Target, serine O-acetyltransferase from Bacteria (possibly one domain of it): MGKNTVFSHKGLGVVIGHDTIIGDNCKILHNVTIGGRAGIRANPIIGDNVLIGAGAILLGDIIIGNNVKIGAGSVVVKDIPNNQVVVGNPAKPIKK
Starting binder, a nanobody numbered sequentially along its chain: QVQLVESGGGLVQPGGSLRLSCAASGSTSGIFLMGWYRQAPGEQRESVASMTNSGKSIYADSVKGRFTISRDNAKNTVALQMNSLKPEDTAVYYCHARALHDNEWKRYWGQGTQVTVSS

Backbone model:
């Protein structure tokens, strides 16, 4: 767990795999799940300054880059580069 | 492009030790994570140990307390000290790296080095 990383609502409903790396200055909202994916023996790795919206699900052998915002309820099963905002199931970058 | 070259595999008796080493070359400035995966015949590839460029590490539960990962960021090397080896540690061990190139994650694999733990 990185420096200044906080859990909204004292981590209500948050489930995080034992061997998950979470960087500095992240904010993790309630009911977030971060864990392994069936058939994949590796957990997500999360960079710095990541906002994880309520109810988001991050699964598998993936990297979440720095300065990423993950929208509420999103399902993230692929790597996310730095500086992205993603939403949906499966999560995809928001474009204008 | 990143190339990964492993060394240090071999045959060892139960309870023994081995040290694996991996050197990265090429476009190494973007490497975020280096680590080790393993795959035994008929099984899925699994993460063994990984370390970020800031020194944060994770280990599979099956190797905690027995294996130690270390990195030299200046030399772009990663090593795995494997102690108290068991027959179930027998596998091909792959060096793995994840790098951010042009704001896209790229995954690189070594060719693998065999580790065999047998009487």

Every structure, contact and binding effect described here was computed, and none was measured in a laboratory.

## Mutant 1: S57E and R98L

The starting design served as the first parent sequence. Two replacements were made in it. Ser57, in CDR2 of the binder, had no steady contact with the target. Arg98, in CDR3, formed a salt bridge with target Asp61 and lay against target Ile63.

Predicted affinity was much lower for this mutant, so the parent sequence stayed as it was. The model gave no placement reliable enough to show what Glu57 or Leu98 touched. Leucine carries no charge and could not pair with Asp61, which may have contributed, but the two replacements were not separated.

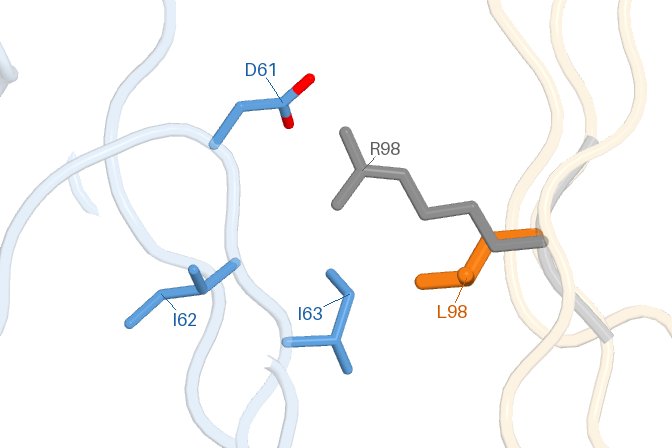
R98L in the binder, near target residues Asp61, Ile62 and Ile63, with the old side chain in gray, the new one in orange and the target's residues in blue. Only one of the repeated predictions is pictured each time, with dashes for its possible hydrogen bonds; a bond that most other predictions lack is treated as absent in the text.

## Mutant 2: Y59T and N103L

The next mutant combined a CDR2 replacement with one in CDR3. Binder Tyr59 made only marginal contact with target Asp19. The side chain of binder Asn103 hydrogen-bonded to the backbone of target Asn82.

Together the replacements were predicted to be neutral, and neither was carried forward. Thr59 kept the same slight contact with Asp19, while Leu103 lost the hydrogen bond and grazed target Pro81 instead. A nonpolar leucine cannot replace asparagine's hydrogen bond, so that bond probably contributed little here, unless Y59T offset its loss.

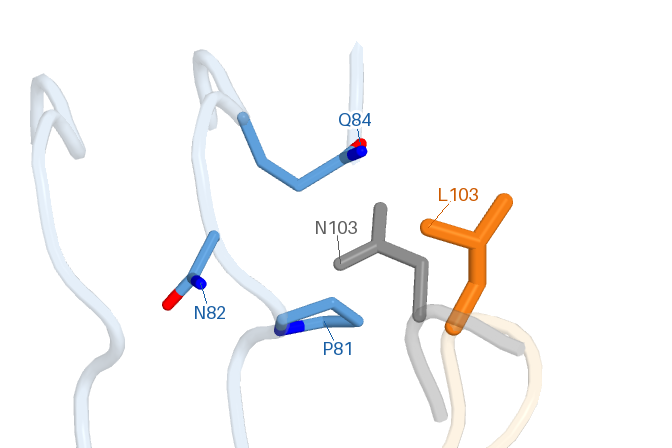
N103L in the binder, near target residues Pro81, Asn82 and Gln84.

## Mutant 3: F32T and L33R

Both replacements fell in CDR1. Binder Phe32 rested on target Ile45 and Ile63, and its neighbor Leu33 also lay against Ile45. This was a hydrophobic patch on both sides of the interface.

The pair was predicted to destabilize the complex severely, and the parent sequence was kept. No trustworthy placement emerged, so the contacts of Thr32 and Arg33 cannot be described. A likely reason is polarity: a small polar side chain and a charged one replaced two hydrophobic ones facing isoleucines. How much each replacement cost remains unknown.

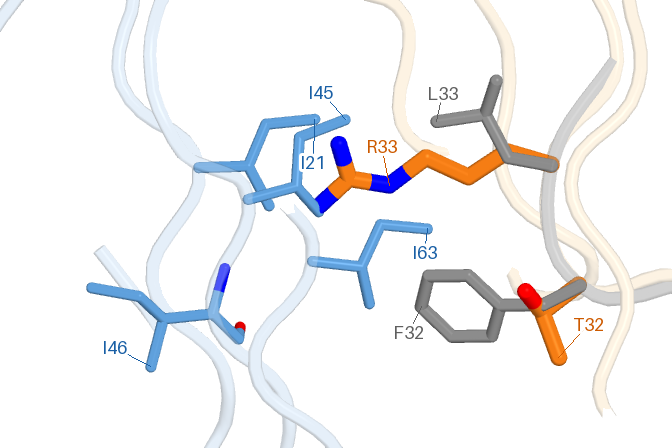
L33R and F32T in the binder, with the variant laid onto the earlier design's pose, near target residues Ile21, Ile45, Ile46 and Ile63.

## Mutant 4: S57I and R98Y

This mutant returned to two positions already tried. Ser57 in CDR2 still had no steady partner on the target, and Arg98 in CDR3 still paired with target Asp61 and covered Ile63. Isoleucine and tyrosine took their places.

The mutant was far inferior by the score, and the parent sequence did not change. Again the predicted placement was too uncertain to yield contacts. Tyrosine offers an aromatic ring and a hydroxyl group but no positive charge, so losing the charge pair with Asp61 may have mattered. Ile57 could also have played a part.

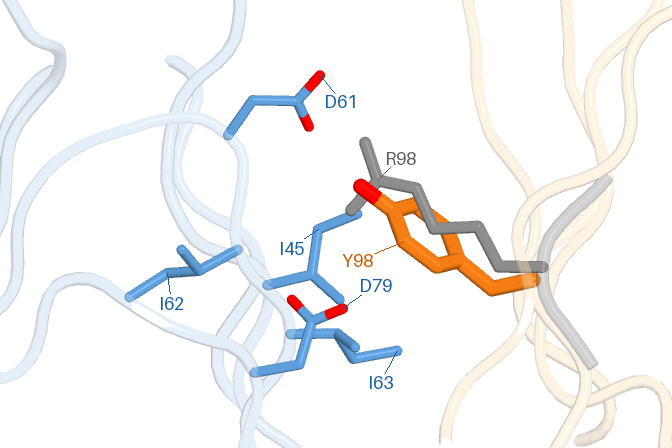
R98Y in the binder, near target residues Ile45, Asp61, Ile62, Ile63 and Asp79.

## Mutant 5: R98E

Here binder Arg98 was replaced alone, which gave a direct test of the position. The arginine's contacts were the same as before: a salt bridge with target Asp61 and packing against target Ile63.

Glutamate at this position was predicted to be strongly deleterious, and Arg98 was retained. The model offered no dependable pose to examine. The replacement reversed the side chain's charge, and a negative group near the acidic Asp61 would be expected to repel it. With no second replacement present, the predicted loss belongs to R98E itself.

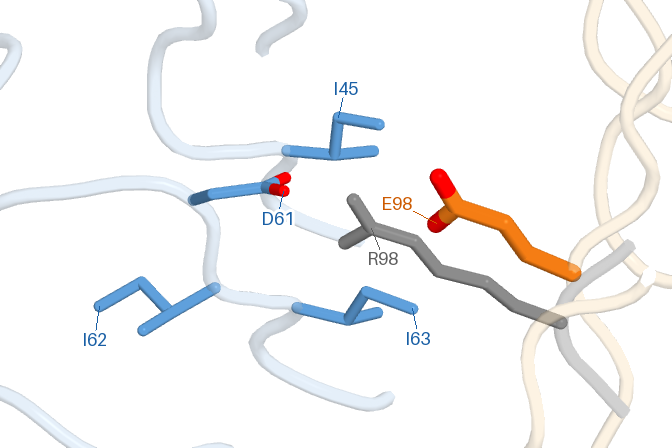
R98E in the binder, near target residues Asp61, Ile45, Ile62 and Ile63.

## Mutant 6: S57N and R107Q

Asparagine replaced binder Ser57, which had no steady target contact. Glutamine replaced binder Arg107 in CDR3, whose side chain hydrogen-bonded to the backbone of target Asp61 and formed a salt bridge with target Asp79.

Predicted affinity was plainly lower, and the parent sequence carried on unaltered. Asn57 remained without a steady partner, and Gln107 had none either, so both of the arginine's interactions were gone. Glutamine is polar but uncharged and cannot form a salt bridge with Asp79, a probable contribution to the loss. S57N was not tested separately.

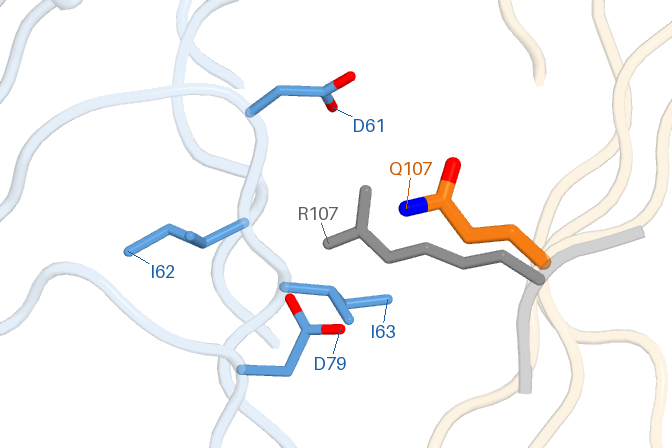
R107Q in the binder, near target residues Asp61, Ile62, Ile63 and Asp79.

## Mutant 7: S54K and K56Y

Two CDR2 positions changed. Binder Ser54 had no steady contact with the target. Binder Lys56 lay against target Ile21 and formed a salt bridge with target Asp24.

This mutant was superior by the score, so Lys54 and Tyr56 both entered the new parent sequence. Lys54 formed salt bridges with target Asp24 and Asp48. Tyr56 covered target Gly2, Ile21 and Asp24, and also hydrogen-bonded to Asp24. The likely advantage was that the positive charge now reached two acidic residues while an aromatic, polar side chain took over at position 56. The pair's benefit cannot be divided between them.

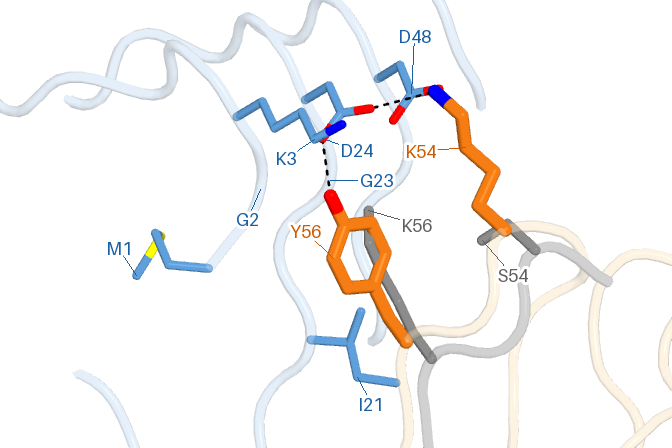
K56Y and S54K in the binder, near target residues Met1, Gly2, Lys3, Ile21, Gly23, Asp24 and Asp48.

## Mutant 8: L33P and L100Y

Proline replaced binder Leu33 in CDR1, which rested on target Ile45. Tyrosine replaced binder Leu100 in CDR3, which rested on target Asn82.

The combination was predicted to stabilize the complex, and both replacements were carried forward. Pro33 touched Ile45 and Ile63. Tyr100 lay against target Pro81 and Asn82, and its side chain hydrogen-bonded to the backbone of Asn82. Elsewhere, binder Phe32 reached target Gly47, and binder Arg98 exchanged its salt bridge with Asp61 for one with Asp79. Binder Asn103 lost its hydrogen bond, and binder Arg107 lost its salt bridge with Asp79. Tyrosine's ability to combine packing with hydrogen bonding plausibly helped, although L33P was not separated from it.

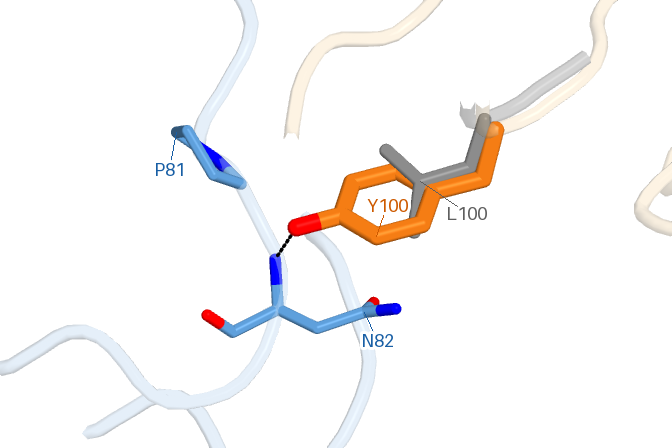
L100Y in the binder, near target residues Pro81 and Asn82.

## Mutant 9: K54H and R98K

Binder Lys54, in CDR2, paired with target Asp24 and Asp48. Binder Arg98, in CDR3, touched target Ile63 and paired with Asp79. Histidine and lysine replaced them.

Predicted affinity fell sharply, and the parent sequence was retained. The binder also settled in a different pose. His54 lay against target Asp19, while Lys98 touched Ile45 and Ile63 and formed a salt bridge with Asp61. Histidine is usually mostly uncharged at neutral pH, so weaker pairing with the acidic residues may have contributed. Because the whole pose moved, neither replacement can be blamed alone.

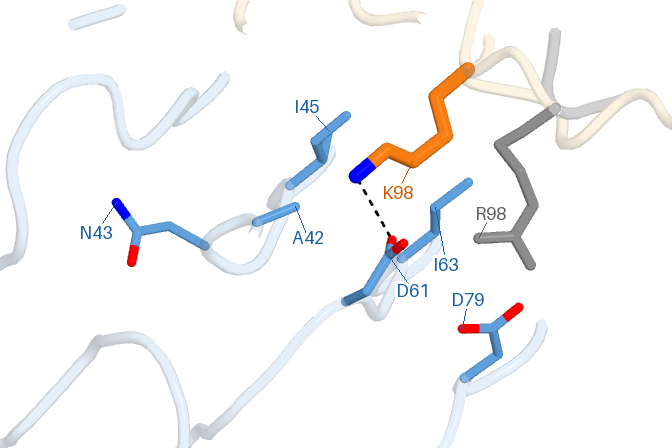
R98K in the binder, near target residues Ala42, Asn43, Ile45, Asp61, Ile63 and Asp79.

## Mutant 10: S50W

This single replacement put tryptophan at binder Ser50, a small CDR2 residue that made only a slight contact with target Ile21.

The mutant was inferior by the score, and Ser50 was kept. Trp50 lay against target Ile45, so the replacement did add a hydrophobic contact. Around it, binder Arg98 moved its salt bridge from Asp79 to Asp61, Arg107 regained one with Asp79, and binder Ile58 lost contact with target Thr20. The tryptophan's bulk probably fitted poorly at this position, though the contacts alone do not settle the matter.

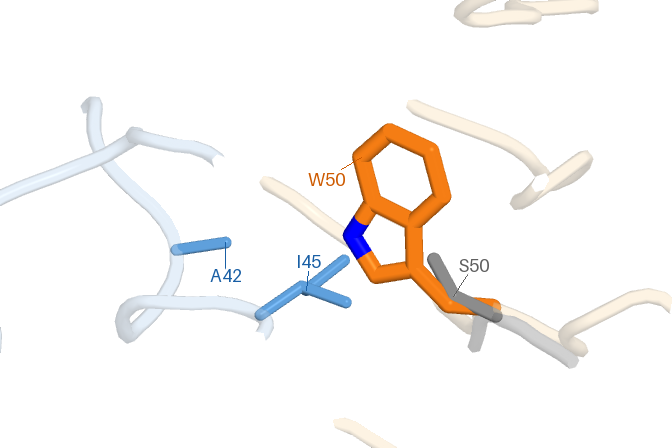
S50W in the binder, near target residues Ala42 and Ile45.

## Mutant 11: Y100E and W105F

Both replacements were in CDR3. Binder Tyr100 covered target Pro81 and Asn82 and hydrogen-bonded to the backbone of Asn82. Binder Trp105 lay against target Ile63, Gly65 and Asp79, and hydrogen-bonded to the backbone of Ile80.

The pair was predicted to be deleterious, and neither replacement was adopted. Glu100 preserved the tyrosine's contacts and added a hydrogen bond to Asn82. Phe105 still touched Ile63, Gly65 and Asp79, and also reached Ile80 and Pro81, but its hydrogen bond was gone. Binder Phe32 lost its contacts with Ile45, Gly47 and Ile63. Phenylalanine is aromatic but has no polar group on its ring, so the missing hydrogen bond is one plausible cost.

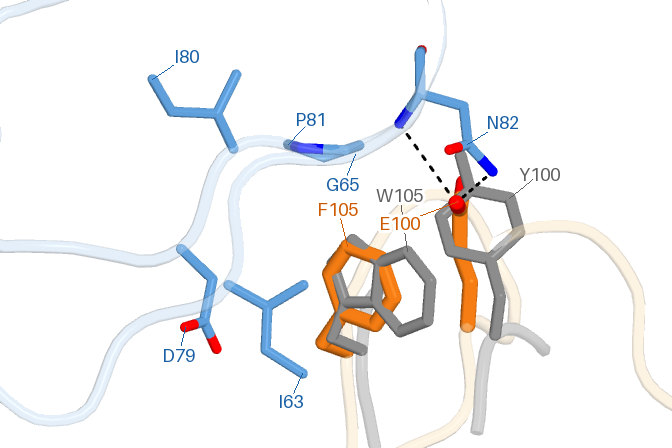
W105F and Y100E in the binder, near target residues Ile63, Gly65, Asp79, Ile80, Pro81 and Asn82.

## Mutant 12: Y56F and R107W

In the parent sequence, the CDR2 residue Tyr56 touched target Gly2 and hydrogen-bonded to Asp24 and to the backbone of Lys3. Arg107, in CDR3, formed a salt bridge with target Asp61 and hydrogen-bonded to that residue's backbone. Phenylalanine and tryptophan replaced them.

Predicted affinity was lower, and the parent sequence remained in place. Phe56 lay against target Ile21 without the hydrogen bonds, and Trp107 packed against Asp61 without the salt bridge. Binder Ser47 also lost its backbone pairing with target Arg41, and binder Ile58 lost contact with Thr20. Both new side chains were aromatic but lacked the polar or charged group of the old ones, a likely reason for the loss. Their separate effects are unknown.

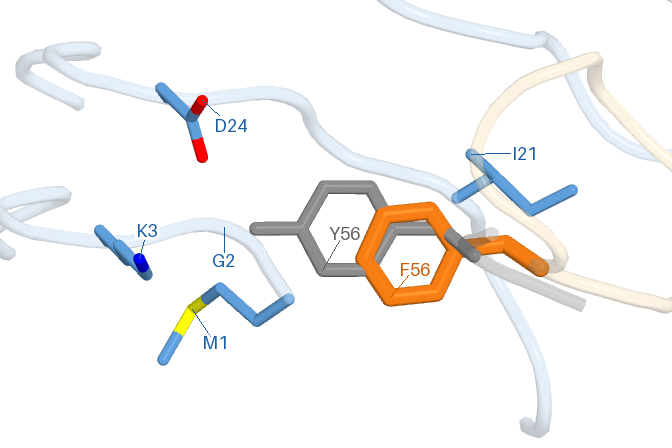
Y56F in the binder, near target residues Met1, Gly2, Lys3, Ile21 and Asp24.

## Mutant 13: I58A

Binder Ile58, in CDR2, rested on target Asp19, Thr20 and Ile21. It was replaced alone, by the much smaller alanine.

The replacement was predicted to be beneficial, and Ala58 joined the parent sequence. The new side chain still touched Asp19 and Ile21 but no longer reached Thr20. A smaller residue may have relieved crowding here. That is only an inference, since the listed contacts show a small loss and do not explain the gain.

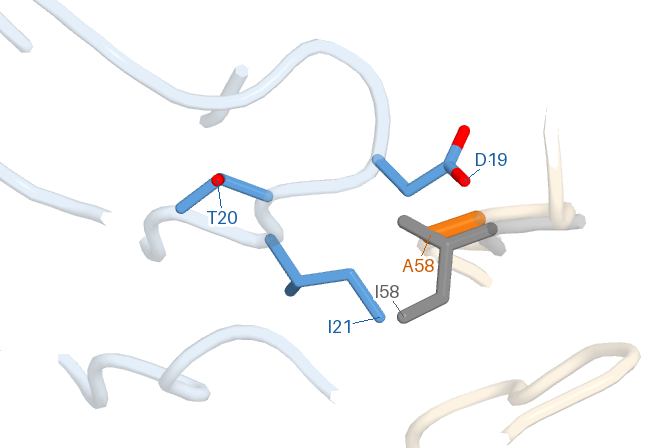
I58A in the binder, near target residues Asp19, Thr20 and Ile21.

## Mutant 14: Y56F and R107Y

Phenylalanine again replaced binder Tyr56, which lay against target Gly2 and Asp24 and hydrogen-bonded to Asp24 and to the backbone of Lys3. This time tyrosine replaced binder Arg107, which held target Asp61 by a salt bridge and a hydrogen bond to its backbone.

The mutant was predicted to destabilize the complex, and the parent sequence was left alone. Phe56 touched target Met1, Gly2 and Ile21 but made no hydrogen bond. Tyr107 packed against target Asp79 and hydrogen-bonded to it. Binder Arg98 switched its salt bridge from Asp79 to Asp61, while binder Glu46 and Ser47 lost contacts with target Arg41. Removing arginine's positive charge from an acidic area probably hurt, but Y56F may have contributed as well.

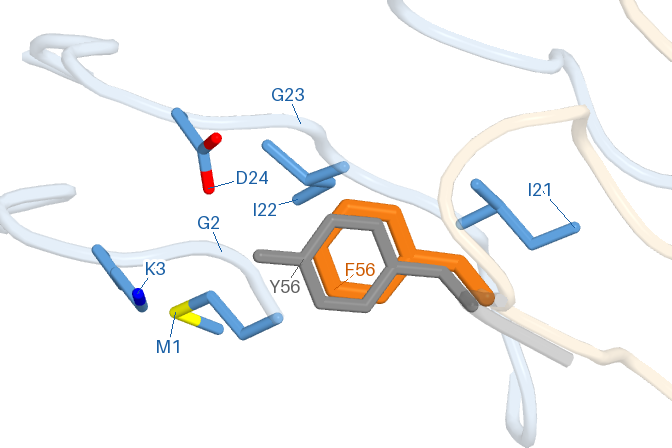
Y56F in the binder, near target residues Met1, Gly2, Lys3, Ile21, Ile22, Gly23 and Asp24.

## Mutant 15: Y56D and W105F

Aspartate replaced binder Tyr56, with its contacts to target Gly2 and Asp24 and its hydrogen bonds to Asp24 and the Lys3 backbone. Phenylalanine replaced binder Trp105, which covered target Ile63, Gly65 and Asp79 and hydrogen-bonded to the backbone of Ile80.

By the score, this mutant was far inferior, and both original residues were kept. The binder took up a different pose, in which Asp56 paired with target Arg41 but sat close to the like-charged Asp19. Phe105 lay against target Ile21 and Ile45. Introducing a negative charge near acidic target residues was probably unfavorable, though the altered pose prevents a clean division of the loss.

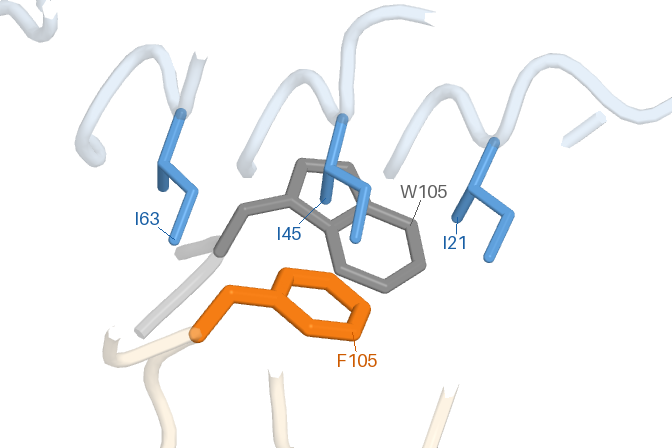
W105F in the binder, with the old binder laid onto the new pose, near target residues Ile21, Ile45 and Ile63.

## Mutant 16: Y56Q and R98S

Glutamine replaced binder Tyr56, whose contacts with Gly2, Lys3 and Asp24 were unchanged in the parent sequence. Serine replaced binder Arg98, which touched target Ile63 and formed a salt bridge with Asp79.

The predicted effect was neutral, and the parent sequence was not updated. Gln56 lay against target Ile21 and hydrogen-bonded to the backbone of Ile22. Ser98 only skimmed Ile63, but binder Arg107 gained contact with Ile63 and a salt bridge with Asp79. That second arginine may have compensated for the charge lost at position 98. The result shows that Arg98 was not indispensable in every version of the binder.

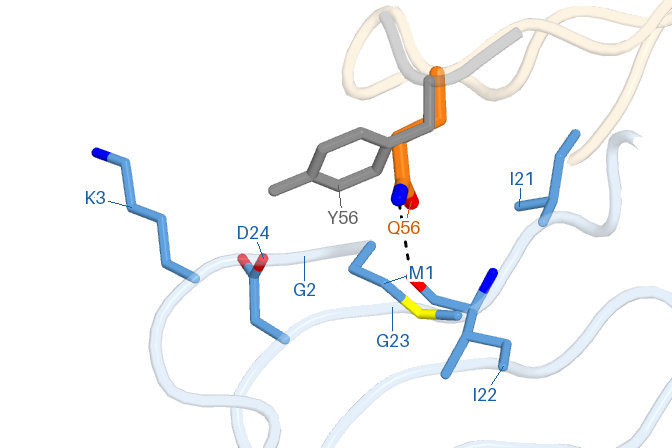
Y56Q in the binder, near target residues Met1, Gly2, Lys3, Ile21, Ile22, Gly23 and Asp24.

## Mutant 17: T52M

Binder Thr52, in CDR2, lay against target Ile21. Methionine, longer and more hydrophobic, replaced it with no other change.

Predicted affinity was lower, so Thr52 stayed. Met52 kept the contact with Ile21 and added one with target Ile45, but binder Phe32 lost its own contact with Ile45. The larger side chain may have displaced the phenylalanine from that isoleucine, exchanging one hydrophobic contact for another without a net benefit.

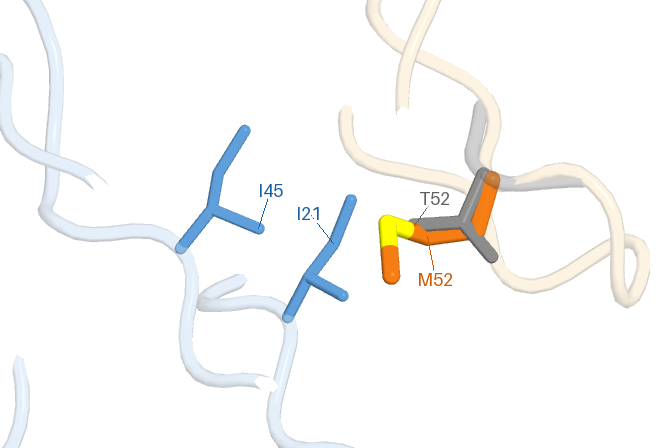
T52M in the binder, near target residues Ile21 and Ile45.

## Mutant 18: S50G

Binder Ser50, which made slight contacts with target Ile21 and Ile45, was replaced alone by glycine.

The change was predicted to be neutral, and serine was retained. Gly50 kept only a faint contact with Ile21. Serine's small side chain was evidently contributing little to the modelled interface, as its sparse contacts would suggest.

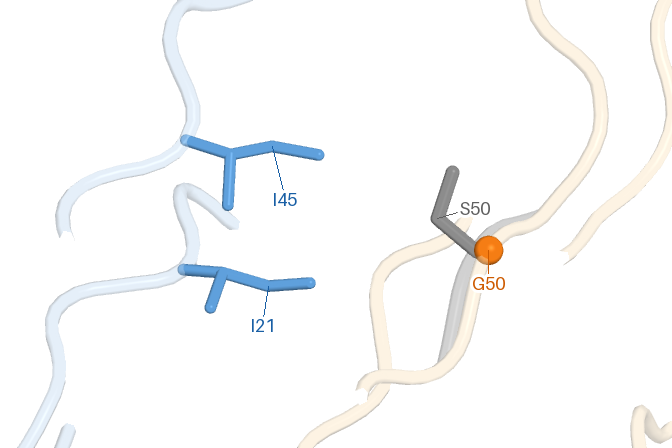
S50G in the binder, near target residues Ile21 and Ile45.

## Mutant 19: Y100L and W105F

Leucine replaced binder Tyr100, which lay against target Pro81 and Asn82 and hydrogen-bonded to the backbone of Asn82. Phenylalanine replaced binder Trp105, which packed against target Ile63, Gly65 and Asp79 and hydrogen-bonded to the backbone of Ile80.

The pair was predicted to be deleterious, and the parent sequence stood. Leu100 made only a weak contact with Asn82. Phe105 kept the tryptophan's packing contacts but not its hydrogen bond, and binder Phe32 lost contact with Gly47. Neither new side chain can form a side-chain hydrogen bond, which probably contributed, but the replacements were not tested apart.

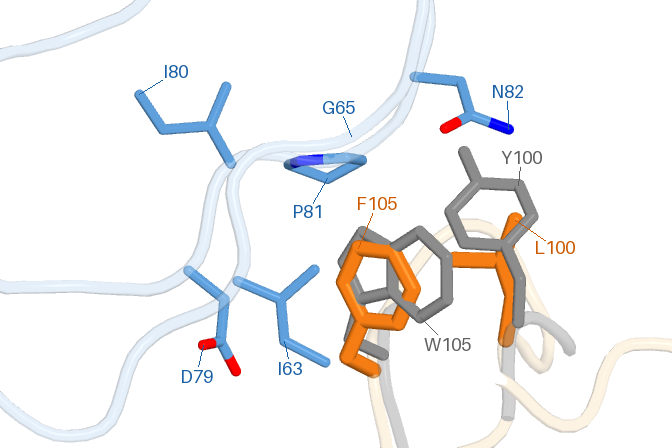
W105F and Y100L in the binder, near target residues Ile63, Gly65, Asp79, Ile80, Pro81 and Asn82.

## What this target wants from a binder

The best design overall was the I58A mutant, which also carried S54K, K56Y, L33P and L100Y. Its predicted affinity was much higher than that of the starting design.

Final binder: QVQLVESGGGLVQPGGSLRLSCAASGSTSGIFPMGWYRQAPGEQRESVASMTNKGYSAYADSVKGRFTISRDNAKNTVALQMNSLKPEDTAVYYCHARAYHDNEWKRYWGQGTQVTVSS

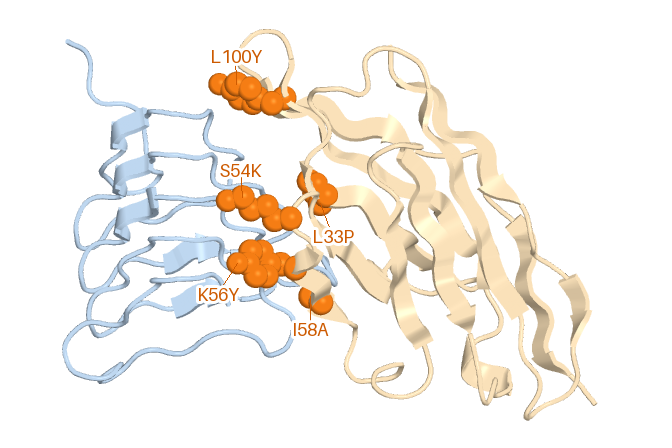
The whole final complex, with the target in pale blue, the binder in pale orange and the side chains that differ from the start as orange spheres.

The predictions favored a hydrophobic CDR1 surface against target Ile45 and Ile63, supplied by binder Phe32 and Pro33. Replacing the original pair there with threonine and arginine was strongly unfavorable.

In CDR2, they favored Lys54 facing target Asp24 and Asp48, together with a side chain at position 56 that can both pack and hydrogen-bond. Tyrosine did this, and glutamine was tolerated alongside R98S. Phenylalanine and aspartate appeared only in inferior mutants, each with a second replacement. Size mattered nearby: alanine was preferred to isoleucine at position 58, serine and glycine were equivalent at 50, and tryptophan at 50 and methionine at 52 each lowered predicted affinity on their own.

In CDR3, positive charge suited the area around target Asp61 and Asp79. Glutamate at position 98 was harmful by itself. Leucine, tyrosine and lysine there also accompanied large losses, yet serine was tolerated with Y56Q, so arginine was favored without being strictly required. Arg107 was the safer choice at its position, since glutamine, tryptophan and tyrosine all appeared in inferior mutants, though never alone. Tyr100 and Trp105 suited the stretch from target Ile63 to Asn82 by combining packing with hydrogen bonds. The evidence for them is less certain, because every replacement at either position was paired with another.

The predictions therefore advise against negative charge at position 98, bulky side chains at positions 50 and 52, and polar or charged replacements for the CDR1 hydrophobic pair. Positions 59 and 103 appeared more permissive when changed together. Position 57 remains unresolved, because each of its replacements accompanied a change to an important arginine.